# Binding the Aromatic Face of a Cold-Shock Protein: An Antibody Fv Case Study

The target was a cold-shock protein from Pseudomonadota, of a family known for binding single-stranded nucleic acids through aromatic residues on its surface. The binder was an antibody Fv, a heavy and a light variable domain. Residues are numbered sequentially along each chain.

Target sequence: MHTRVCVARGSRGRTHRIQHEVIKDMQYGTVKWFNDAKGFGFISPEDGSADVFVHFSAINAKGFRSLQEGQRVSYQLTQGPKGAQASEVTIAAEA

Starting binder: VH: QVQLVQSGAEVKKPGASVKVSCKASGYTFTDYVISWVRQAPGQGLEWMGVIYPGGDKEYAQKLQGRVTMTTDTSTSTAYMELRSLRSDDTAVYYCARFDRSRTDVWGQGTTVTVSS VL: DIQMTQSPSSLSASVGDRVTITCRASEDIYIILSWYQQKPGKAPKLLIYAASTLQTGVPSRFSGSGSGTDFTLTISSLQPEDFATYYCQQFWTSYTFGQGTKLEIK

Predicted starting complex, target first:
């Protein structure tokens, strides 16, 4: 992930900061609830958008794939029939 | 080996009750849902209900009032009791372990025959 | 309870054929759907969970797709051991099965 900003004569003379970091497609949210028995739940996005469905198979973890209410997570959005659902869900550090 | 071993075949008259047992081994019994499923001769699978870790239950709507599911954690055994039996309750009854979206381990089945 | 409707109820096919079986939920169940194979006199065997995730040990000729209300099980090249009855099951609310699809040798 290195997007070298272009150089234009006279417009701006320095390499611009990378605007699309590794987190460009990354979303952050807090686990609203997760049902361990059925293996699914919802994430409340940090940007205030509608809750996002998460299935245990989308969790990036070894062993028992589970989430706990209140955990901060990162994830990618996938569009589903009822709206967005999460993929590549990873426990994230607190902001 | 994860196993579910069910009690033997039963022959019952209409109006009686049947209680099928399902003994689990090879895993931590209290970590998983037990699901009960039946299959009438030549017919499809019919979900009957589940019992969750901690003892909460969920029954199929058509069986509400006639079915009771319980567990004995000291013996790792699940039970399904069906009351007020009818001839259309004749079926093979399965217990199965539900592991988050997956019913991955099944008992051998228990044949229950209801006839006059 | 959510109703699950499978189509077709039965079909005949030859070894090597591509087979498609569908399952429709009476309401949106996201991806909370599994597929099972059952042979006569045996308990069902899990093939696919979460609509499209292949269970360990299941051949890759089996695949699942769909989300919401419409789901598909595909067998890409039918083998002799694949002649069986196939069921879908949802666990969004309750745990209901479809009525089954019997796959027979032609």
């Amino acid at each position: 992930m290195h997007t070298r900003v272009c150089v234009a004569r006279g417009s701006r003379g320095r390499t611009h900061r990378i605007q699309h970091e590794v987190i460009k497609d990354m979303q952050y949210g807090t686990v609203k609830w997760f049902n361990d028995a059925k293996g699914f739940g919802f994430i409340s996005p940090e940007d205030g958008s509608a809750d996002v469905f998460v299935h245990f198979s989308a969790i990036n973890a070894k062993g028992f794939r589970s989430l706990q209410e209140g955990q901060r997570v990162s994830y990618q959005l996938t569009q589903g029939p009822k709206g967005a659902q999460a993929s590549e869900v990873t426990i994230a550090a607190e902001a | 080996q994860v196993q579910l071993v069910q009690s033997g075949a039963e022959v019952k008259k209409p109006g009686a009750s049947v209680k099928v047992s399902c003994k689990a081994s090879g895993y931590t019994f209290t970590d998983y849902v037990i699901s009960w499923v039946r299959q009438a001769p030549g017919q499809g699978l019919e979900w009957m209900g589940v019992i969750y870790p901690g003892g909460d239950k969920e029954y199929a709507q058509k069986l509400q009032g006639r079915v009771t599911m319980t567990t004995d954690t000291s013996t790792s055994t699940a039970y399904m009791e069906l009351r007020s039996l009818r001839s259309d309750d004749t079926a093979v009854y399965y217990c199965a372990r539900f592991d988050r979206s997956r019913t991955d381990v099944w008992g051998q089945g228990t044949t229950v025959t209801v006839s006059s | 309870d959510i109703q699950m409707t499978q189509s077709p109820s039965s079909l005949s096919a030859s070894v090597g054929d591509r087979v498609t079986i569908t399952c429709r939920a009476s309401e949106d169940i996201y991806i909370i759907l599994s597929w099972y194979q059952q042979k006569p006199g045996k308990a069902p065997k899990l093939l696919i969970y979460a609509a499209s995730t292949l269970q360990t040990g299941v051949p890759s000729r089996f695949s699942g797709s769909g989300s919401g209300t419409d789901f598909t099980l595909t067998i890409s090249s039918l083998q002799p051991e694949d002649f069986a009855t196939y069921y879908c099951q949802q666990f969004w609310t309750s745990y209901t099965f479809g009525q089954g699809t019997k796959l027979e040798i032609k």

Every structure and every effect on binding described here was computed by a prediction model; none was measured in a laboratory.

## The site

The target offered two kinds of surface. One was an aromatic patch on its strands, Phe40, Phe42 and Phe53, with His55 beside it and Phe56 in a nearby helix. The other was a polar, basic rim of loops carrying Ala37, Lys38 and Arg65.

In the starting model, the light chain covered the patch with Tyr30, Ile31 and Ile32 of CDR-L1 and Trp92 of CDR-L3. The heavy chain worked the rim. Tyr52 of CDR-H2 lay against Ala37, while Arg100 of CDR-H3 packed on Gly39, Phe56 and Phe64 and hydrogen-bonded to the backbone of Arg65. Its neighbour Ser101 hydrogen-bonded to His55 and to the backbone of Lys38.

Each step below was compared with the reference, meaning the best design up to that point.

## Step 1: heavy V33G / light D28E

Heavy Val33, in CDR-H1, made slight contact with target Ala37. Light Asp28, in CDR-L1, lay at the edge of the site near target Lys82. With both mutations adopted, the target was predicted to be held more tightly, and the double mutant became the reference. Neither new residue kept a steady contact. Instead, heavy Tyr52 now also packed on Lys38, while several hydrogen bonds were lost. The smaller glycine may have given the loops room to settle, but the two mutations were not separated.

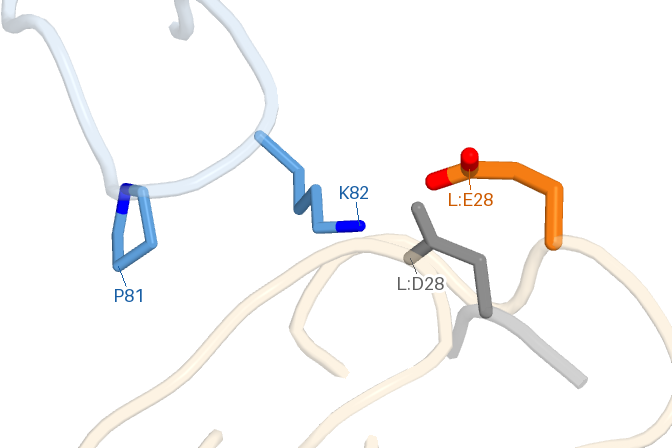
Close-up of light D28E near target Pro81 and Lys82, with the old side chain in gray, the new one in orange and the target's residues in blue. The close-ups each come from a single predicted structure, whose polar contacts are dashed; only those that persist from model to model count as bonds in the text.

## Step 2: light Y30G

Light Tyr30, in CDR-L1, packed its ring on target Phe42 and Phe53. After Y30G, the binder was predicted to hold the target far more loosely than the reference did, and the reference stood. The model gave no trustworthy placement for the variant, so its contacts cannot be read. Glycine has no side chain with which to cover the two phenylalanines, which probably explains much of the loss.

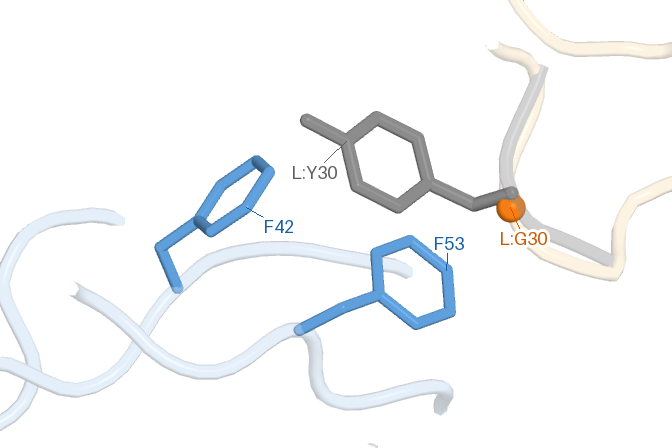
Close-up of light Y30G, laid onto the earlier design's pose, with target Phe42 and Phe53.

## Step 3: heavy E58D

Heavy Glu58, in CDR-H2, sat at the margin of the interface, in light contact with target Lys38. Following E58D, the complex was predicted to show essentially unchanged binding, and the reference was kept. Aspartate made the same light contact. It carries the same negative charge on a shorter side chain, which probably suits a lysine neighbour about as well.

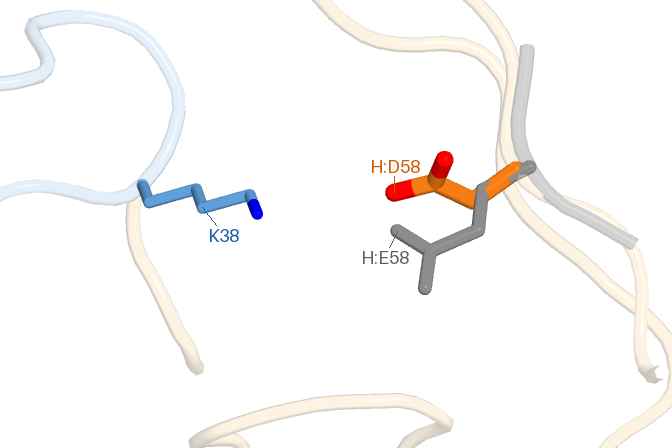
Close-up of heavy E58D beside target Lys38.

## Step 4: heavy R100W

In the reference, heavy Arg100 of CDR-H3 packed on target Lys38, Gly39 and Phe56. With R100W adopted, the target was predicted to be held far more weakly, and the mutation was dropped. No reliable pose emerged, so the tryptophan's surroundings are unknown. A likely factor is the exchange of a flexible, charged side chain for a bulky, rigid ring.

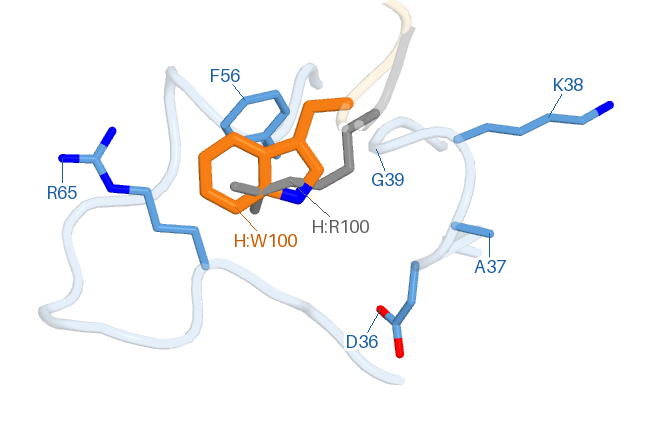
Close-up of heavy R100W, laid onto the earlier design's pose, with target Asp36, Ala37, Lys38, Gly39, Phe56 and Arg65.

## Step 5: heavy R100E / light Y30H

This step reversed the charge at heavy Arg100, which packed on target Lys38, Gly39 and Phe56, and replaced light Tyr30, which covered Phe42 and Phe53. After the pair of mutations, the binder was predicted to hold the target more loosely than the reference did, and the reference remained. Glu100 still packed on Gly39 and Phe56 but no longer on Lys38, and His30 kept Phe53 but lost Phe42. The smaller, more polar histidine ring may cover the patch less well; how much each mutation contributed is unresolved.

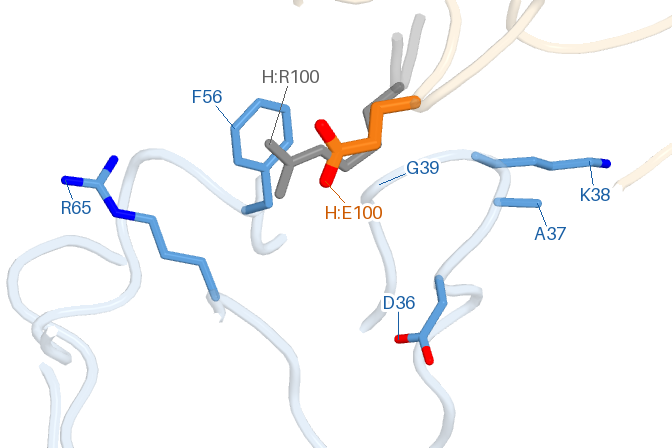
Close-up of heavy R100E with target Asp36, Ala37, Lys38, Gly39, Phe56 and Arg65.

## Step 6: light W92F

Light Trp92, in CDR-L3, packed on target Phe40 and Phe42. Following W92F, the complex was predicted to show about the same binding, and the reference was retained. Phe92 kept its packing on Phe40 but not on Phe42, while heavy Glu58 formed a salt bridge with Lys38. One aromatic ring probably stood in adequately for another.

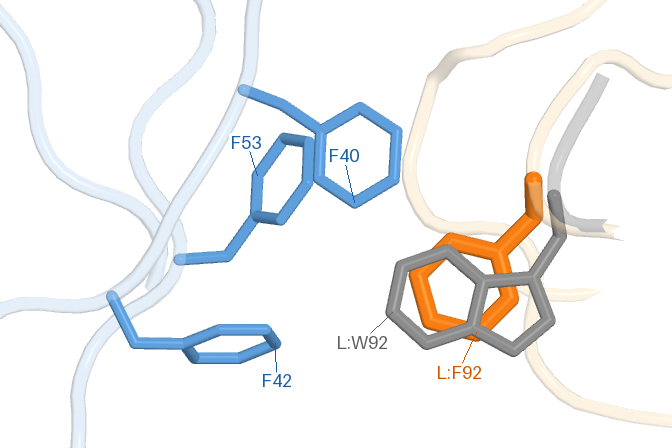
Close-up of light W92F with target Phe40, Phe42 and Phe53.

## Step 7: light Y95W

Light Tyr95, also in CDR-L3, made only slight contact with target Lys38. With Y95W adopted, the target was predicted to be held about equally tightly, and the reference did not change. Trp95 had no steady contact with the target. Since the tyrosine had contributed little, there was probably little to lose.

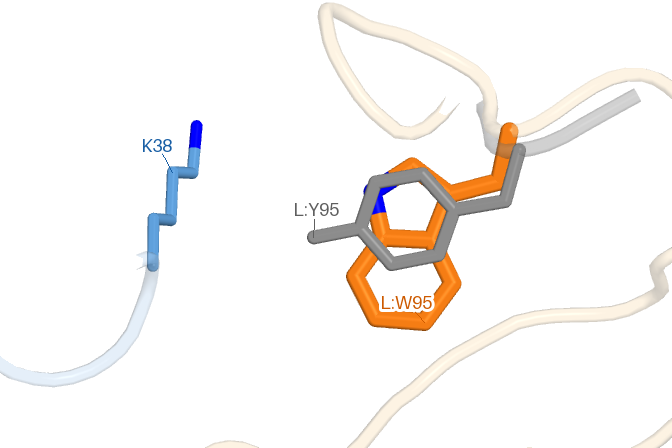
Close-up of light Y95W near target Lys38.

## Step 8: heavy R100L / heavy S101T

Both mutations fell in CDR-H3. Arg100 packed on target Lys38, Gly39 and Phe56, and the side chain of Ser101 hydrogen-bonded to the backbone of Lys38. After R100L/S101T, the binder was predicted to hold on more loosely than the reference did, and the reference stood. Leu100 packed on Lys38, Phe56 and Arg65, while Thr101 turned to Phe40 and His55, giving up the bond to Lys38. Leucine keeps some greasy contact but cannot supply arginine's charge or hydrogen bonds, a plausible part of the loss.

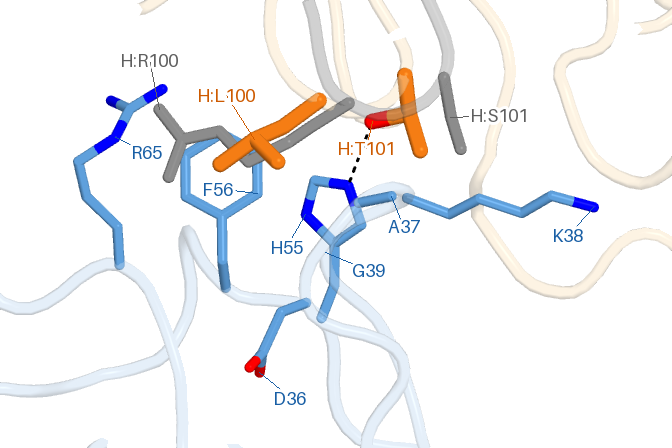
Close-up of heavy R100L/S101T with target Asp36, Ala37, Lys38, Gly39, His55, Phe56 and Arg65.

## Step 9: heavy F98H / light I31V

Heavy Phe98, in CDR-H3, lightly touched target Ala37. Light Ile31, in CDR-L1, packed on Phe53, His55 and Gln85. Following both mutations, the complex was predicted to show impaired binding, and neither was kept. The whole pose shifted: His98 had no steady contact, Val31 only grazed Phe53 and Gln85, and heavy Tyr52 came away from Lys38. Valine's smaller side chain may fill the space less fully, though the shift blurs the cause.

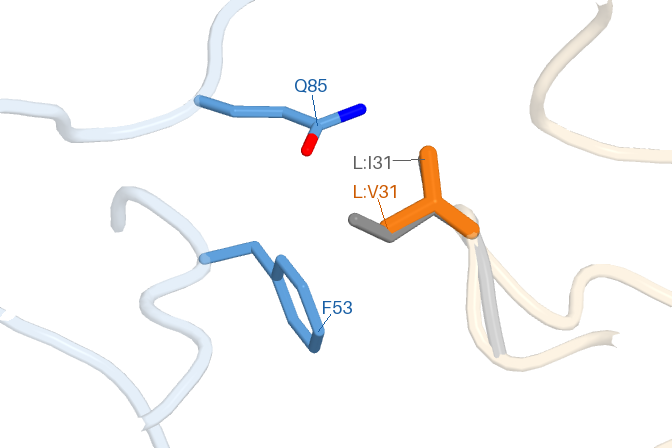
Close-up of light I31V, the old binder laid onto the new pose, with target Phe53 and Gln85.

## Step 10: heavy G33V / light I32L

Heavy Gly33, in CDR-H1, had no steady contact with the target. Light Ile32, in CDR-L1, packed on target Phe40 and Phe53. With both mutations adopted, the target was predicted to be held about equally tightly, and the reference stayed. Val33 regained a slight contact with Ala37, Leu32 covered the same two phenylalanines, and heavy Glu58 formed a salt bridge with Lys38. These contacts do not explain why the balance came out even.

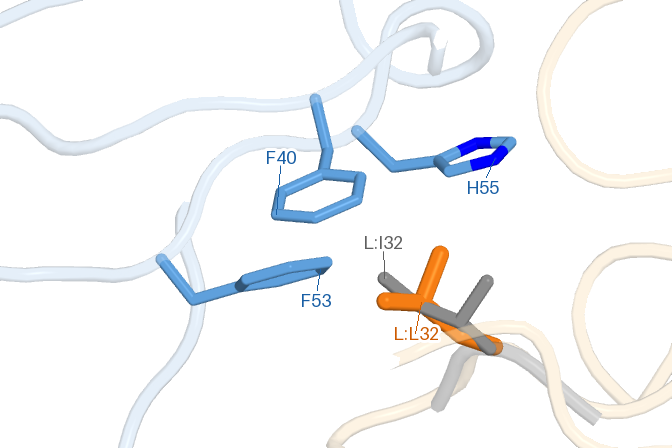
Close-up of light I32L, from the double mutant, with target Phe40, Phe53 and His55.

## Step 11: light I32L

Here the light-chain mutation was tried alone, again replacing an isoleucine packed on target Phe40 and Phe53. After I32L, the binder was predicted to hold the target more tightly than the reference did, and it became the new reference. Leu32 kept both contacts, and the salt bridge between heavy Glu58 and Lys38 appeared again. Leucine's different branching may fit the patch better. Set beside step 10, the result suggests that valine at heavy 33 had cancelled the gain.

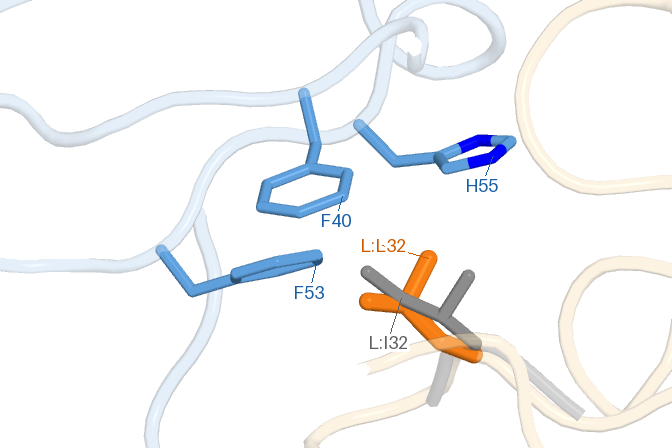
Close-up of light I32L as a single mutation, with target Phe40, Phe53 and His55.

## Step 12: light L32R

The same position, now Leu32 against target Phe40 and Phe53, was given a positive charge. Following L32R, the complex was predicted to show severely impaired binding, and the reference stood. The model found no dependable pose. A charged arginine is probably costly to bury against phenylalanines.

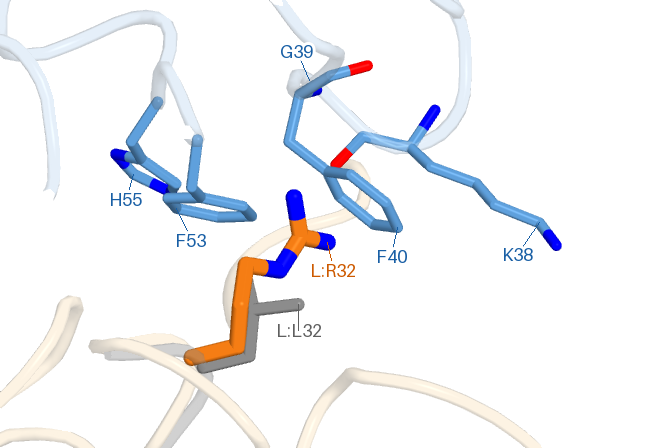
Close-up of light L32R, laid onto the earlier design's pose, with target Lys38, Gly39, Phe40, Phe53 and His55.

## Step 13: heavy S101N / light A50L

The side chain of heavy Ser101 hydrogen-bonded to the backbone of target Lys38. Light Ala50, in CDR-L2, lightly touched His55 and Ser57. With both mutations adopted, the target was predicted to be held far more weakly, and the reference was kept. Asn101 packed on His55 and Phe56 in place of that hydrogen bond, and Leu50 packed on His55. Heavy Arg100 even gained hydrogen bonds, so the contacts do not account for so large a loss.

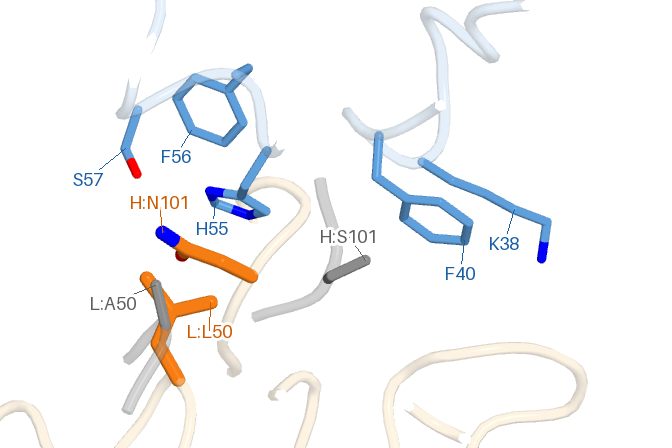
Close-up of heavy S101N and light A50L with target Lys38, Phe40, His55, Phe56 and Ser57.

## Step 14: light L32I / light F91Q

Light Leu32 packed on target Phe40 and Phe53, and light Phe91, in CDR-L3, lightly touched Phe40. After both mutations, the binder was predicted to hold on more loosely than the reference did, and the reference remained. The listed contacts of both residues were unchanged. The return to isoleucine fits the preference seen in step 11, but any part played by Gln91 is unknown.

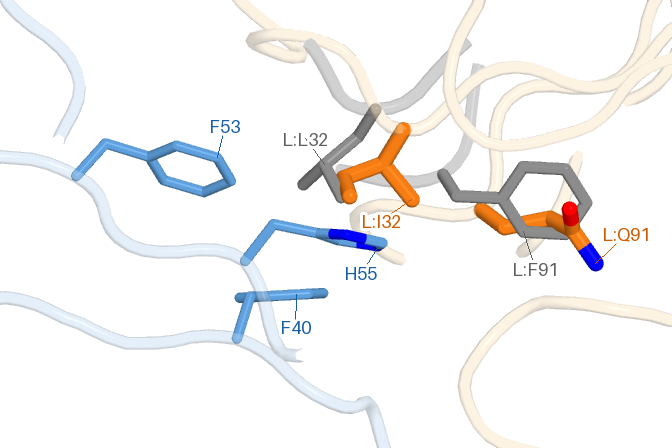
Close-up of light L32I/F91Q with target Phe40, Phe53 and His55.

## Step 15: heavy R102E / light Y30W

Heavy Arg102, in CDR-H3, only brushed target Phe56, whereas light Tyr30 packed on Phe42 and Phe53. Following both mutations, the complex was predicted to show about the same binding, and the reference was retained. Glu102 had no steady contact, and Trp30 covered the same two phenylalanines. Tryptophan, also a large aromatic, probably does tyrosine's job here.

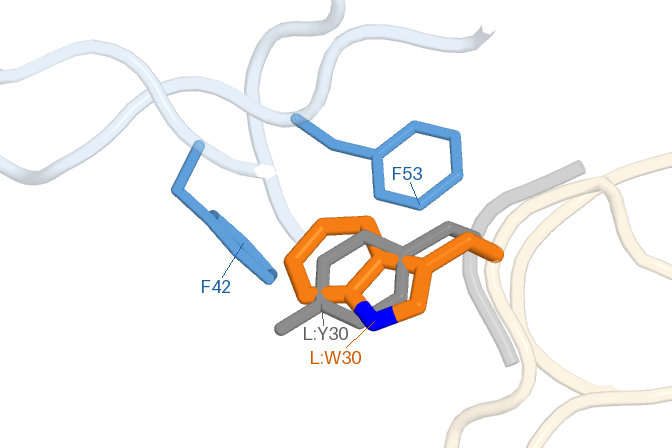
Close-up of light Y30W with target Phe42 and Phe53.

## Step 16: heavy F98Y / light T53L

Heavy Phe98 lightly touched target Ala37, and light Thr53, in CDR-L2, had no steady contact. With both mutations adopted, the target was predicted to be held more tightly, and the pair entered the reference. Tyr98 lightly touched Ala37 and Lys38, and Leu53 reached Ser57. Light Ala50 now packed on His55, and heavy Arg100 gained a backbone-to-backbone hydrogen bond with Ala37. Tyrosine's added polarity may suit the rim, but the mutations were not tested apart.

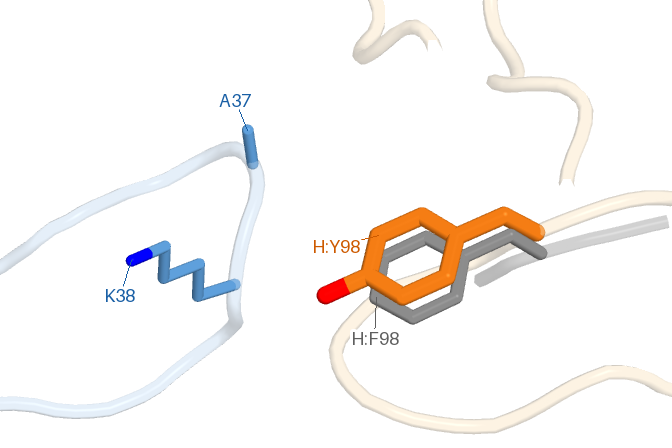
Close-up of heavy F98Y with target Ala37 and Lys38.

## Step 17: light L32A / light Y95L

Light Leu32 packed on target Phe40 and Phe53, and light Tyr95 lightly touched Lys38. After both mutations, the binder was predicted to hold the target more loosely than the reference did, and neither was adopted. Ala32 only grazed Phe40, and Leu95 had no steady contact. Hydrogen bonds rearranged around Lys38. Alanine is probably too small to cover the patch, although Leu95 may also have contributed.

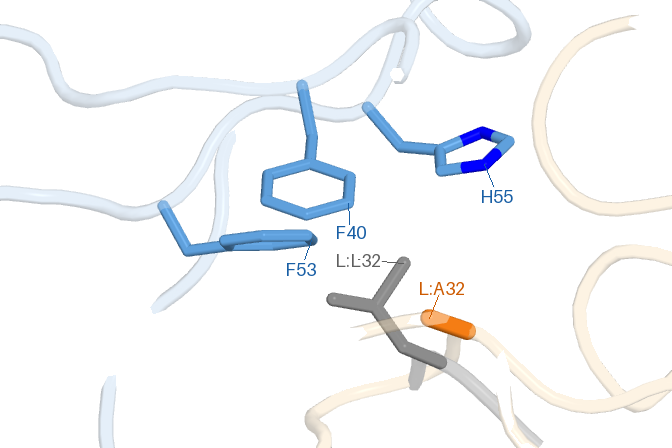
Close-up of light L32A with target Phe40, Phe53 and His55.

## The final design

The best design was the reference set in step 16. It carried heavy V33G and F98Y with light D28E, I32L and T53L, and was predicted to bind far better than the starting binder.

Final binder: VH: QVQLVQSGAEVKKPGASVKVSCKASGYTFTDYGISWVRQAPGQGLEWMGVIYPGGDKEYAQKLQGRVTMTTDTSTSTAYMELRSLRSDDTAVYYCARYDRSRTDVWGQGTTVTVSS VL: DIQMTQSPSSLSASVGDRVTITCRASEEIYILLSWYQQKPGKAPKLLIYAASLLQTGVPSRFSGSGSGTDFTLTISSLQPEDFATYYCQQFWTSYTFGQGTKLEIK

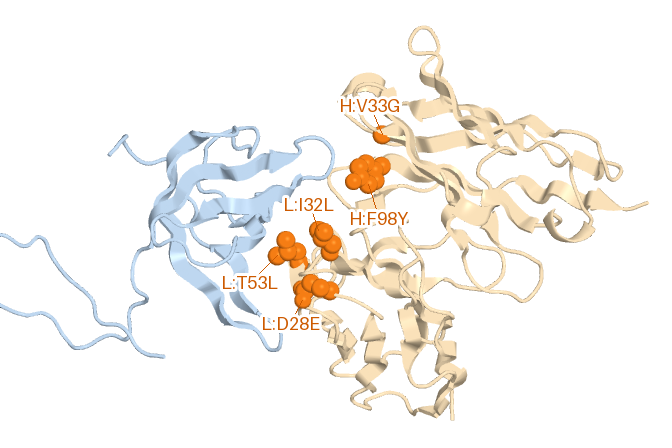
The whole final complex, target in pale blue and binder in pale orange, with the side chains that differ from the start shown as orange spheres.

## What this target wants from a binder

The predictions favor a light chain that covers Phe40, Phe42 and Phe53 with uncharged, well-sized side chains. Position 30 wants a large aromatic: tyrosine served, tryptophan appeared equivalent, and glycine failed badly. Position 32 wants leucine, ahead of isoleucine; arginine there was severely harmful, and alanine fell in a losing pair. Position 92 accepted tryptophan or phenylalanine. Isoleucine at 31 is the safer choice, though valine was tried only alongside another change.

On the heavy chain, arginine is favored at 100, where tryptophan alone, and glutamate and leucine in pairs, all did worse. Serine at 101 is best left alone, with the caveat that threonine and asparagine were tested only in company. An acidic residue at 58 suits Lys38, and glycine at 33 looks preferable to valine. Tyrosine at 98 came with a gain shared with light Leu53.

Above all, the predictions advise against placing charge on the aromatic patch or stripping away the side chains that cover it. They also warn that added contacts do not guarantee tighter predicted binding.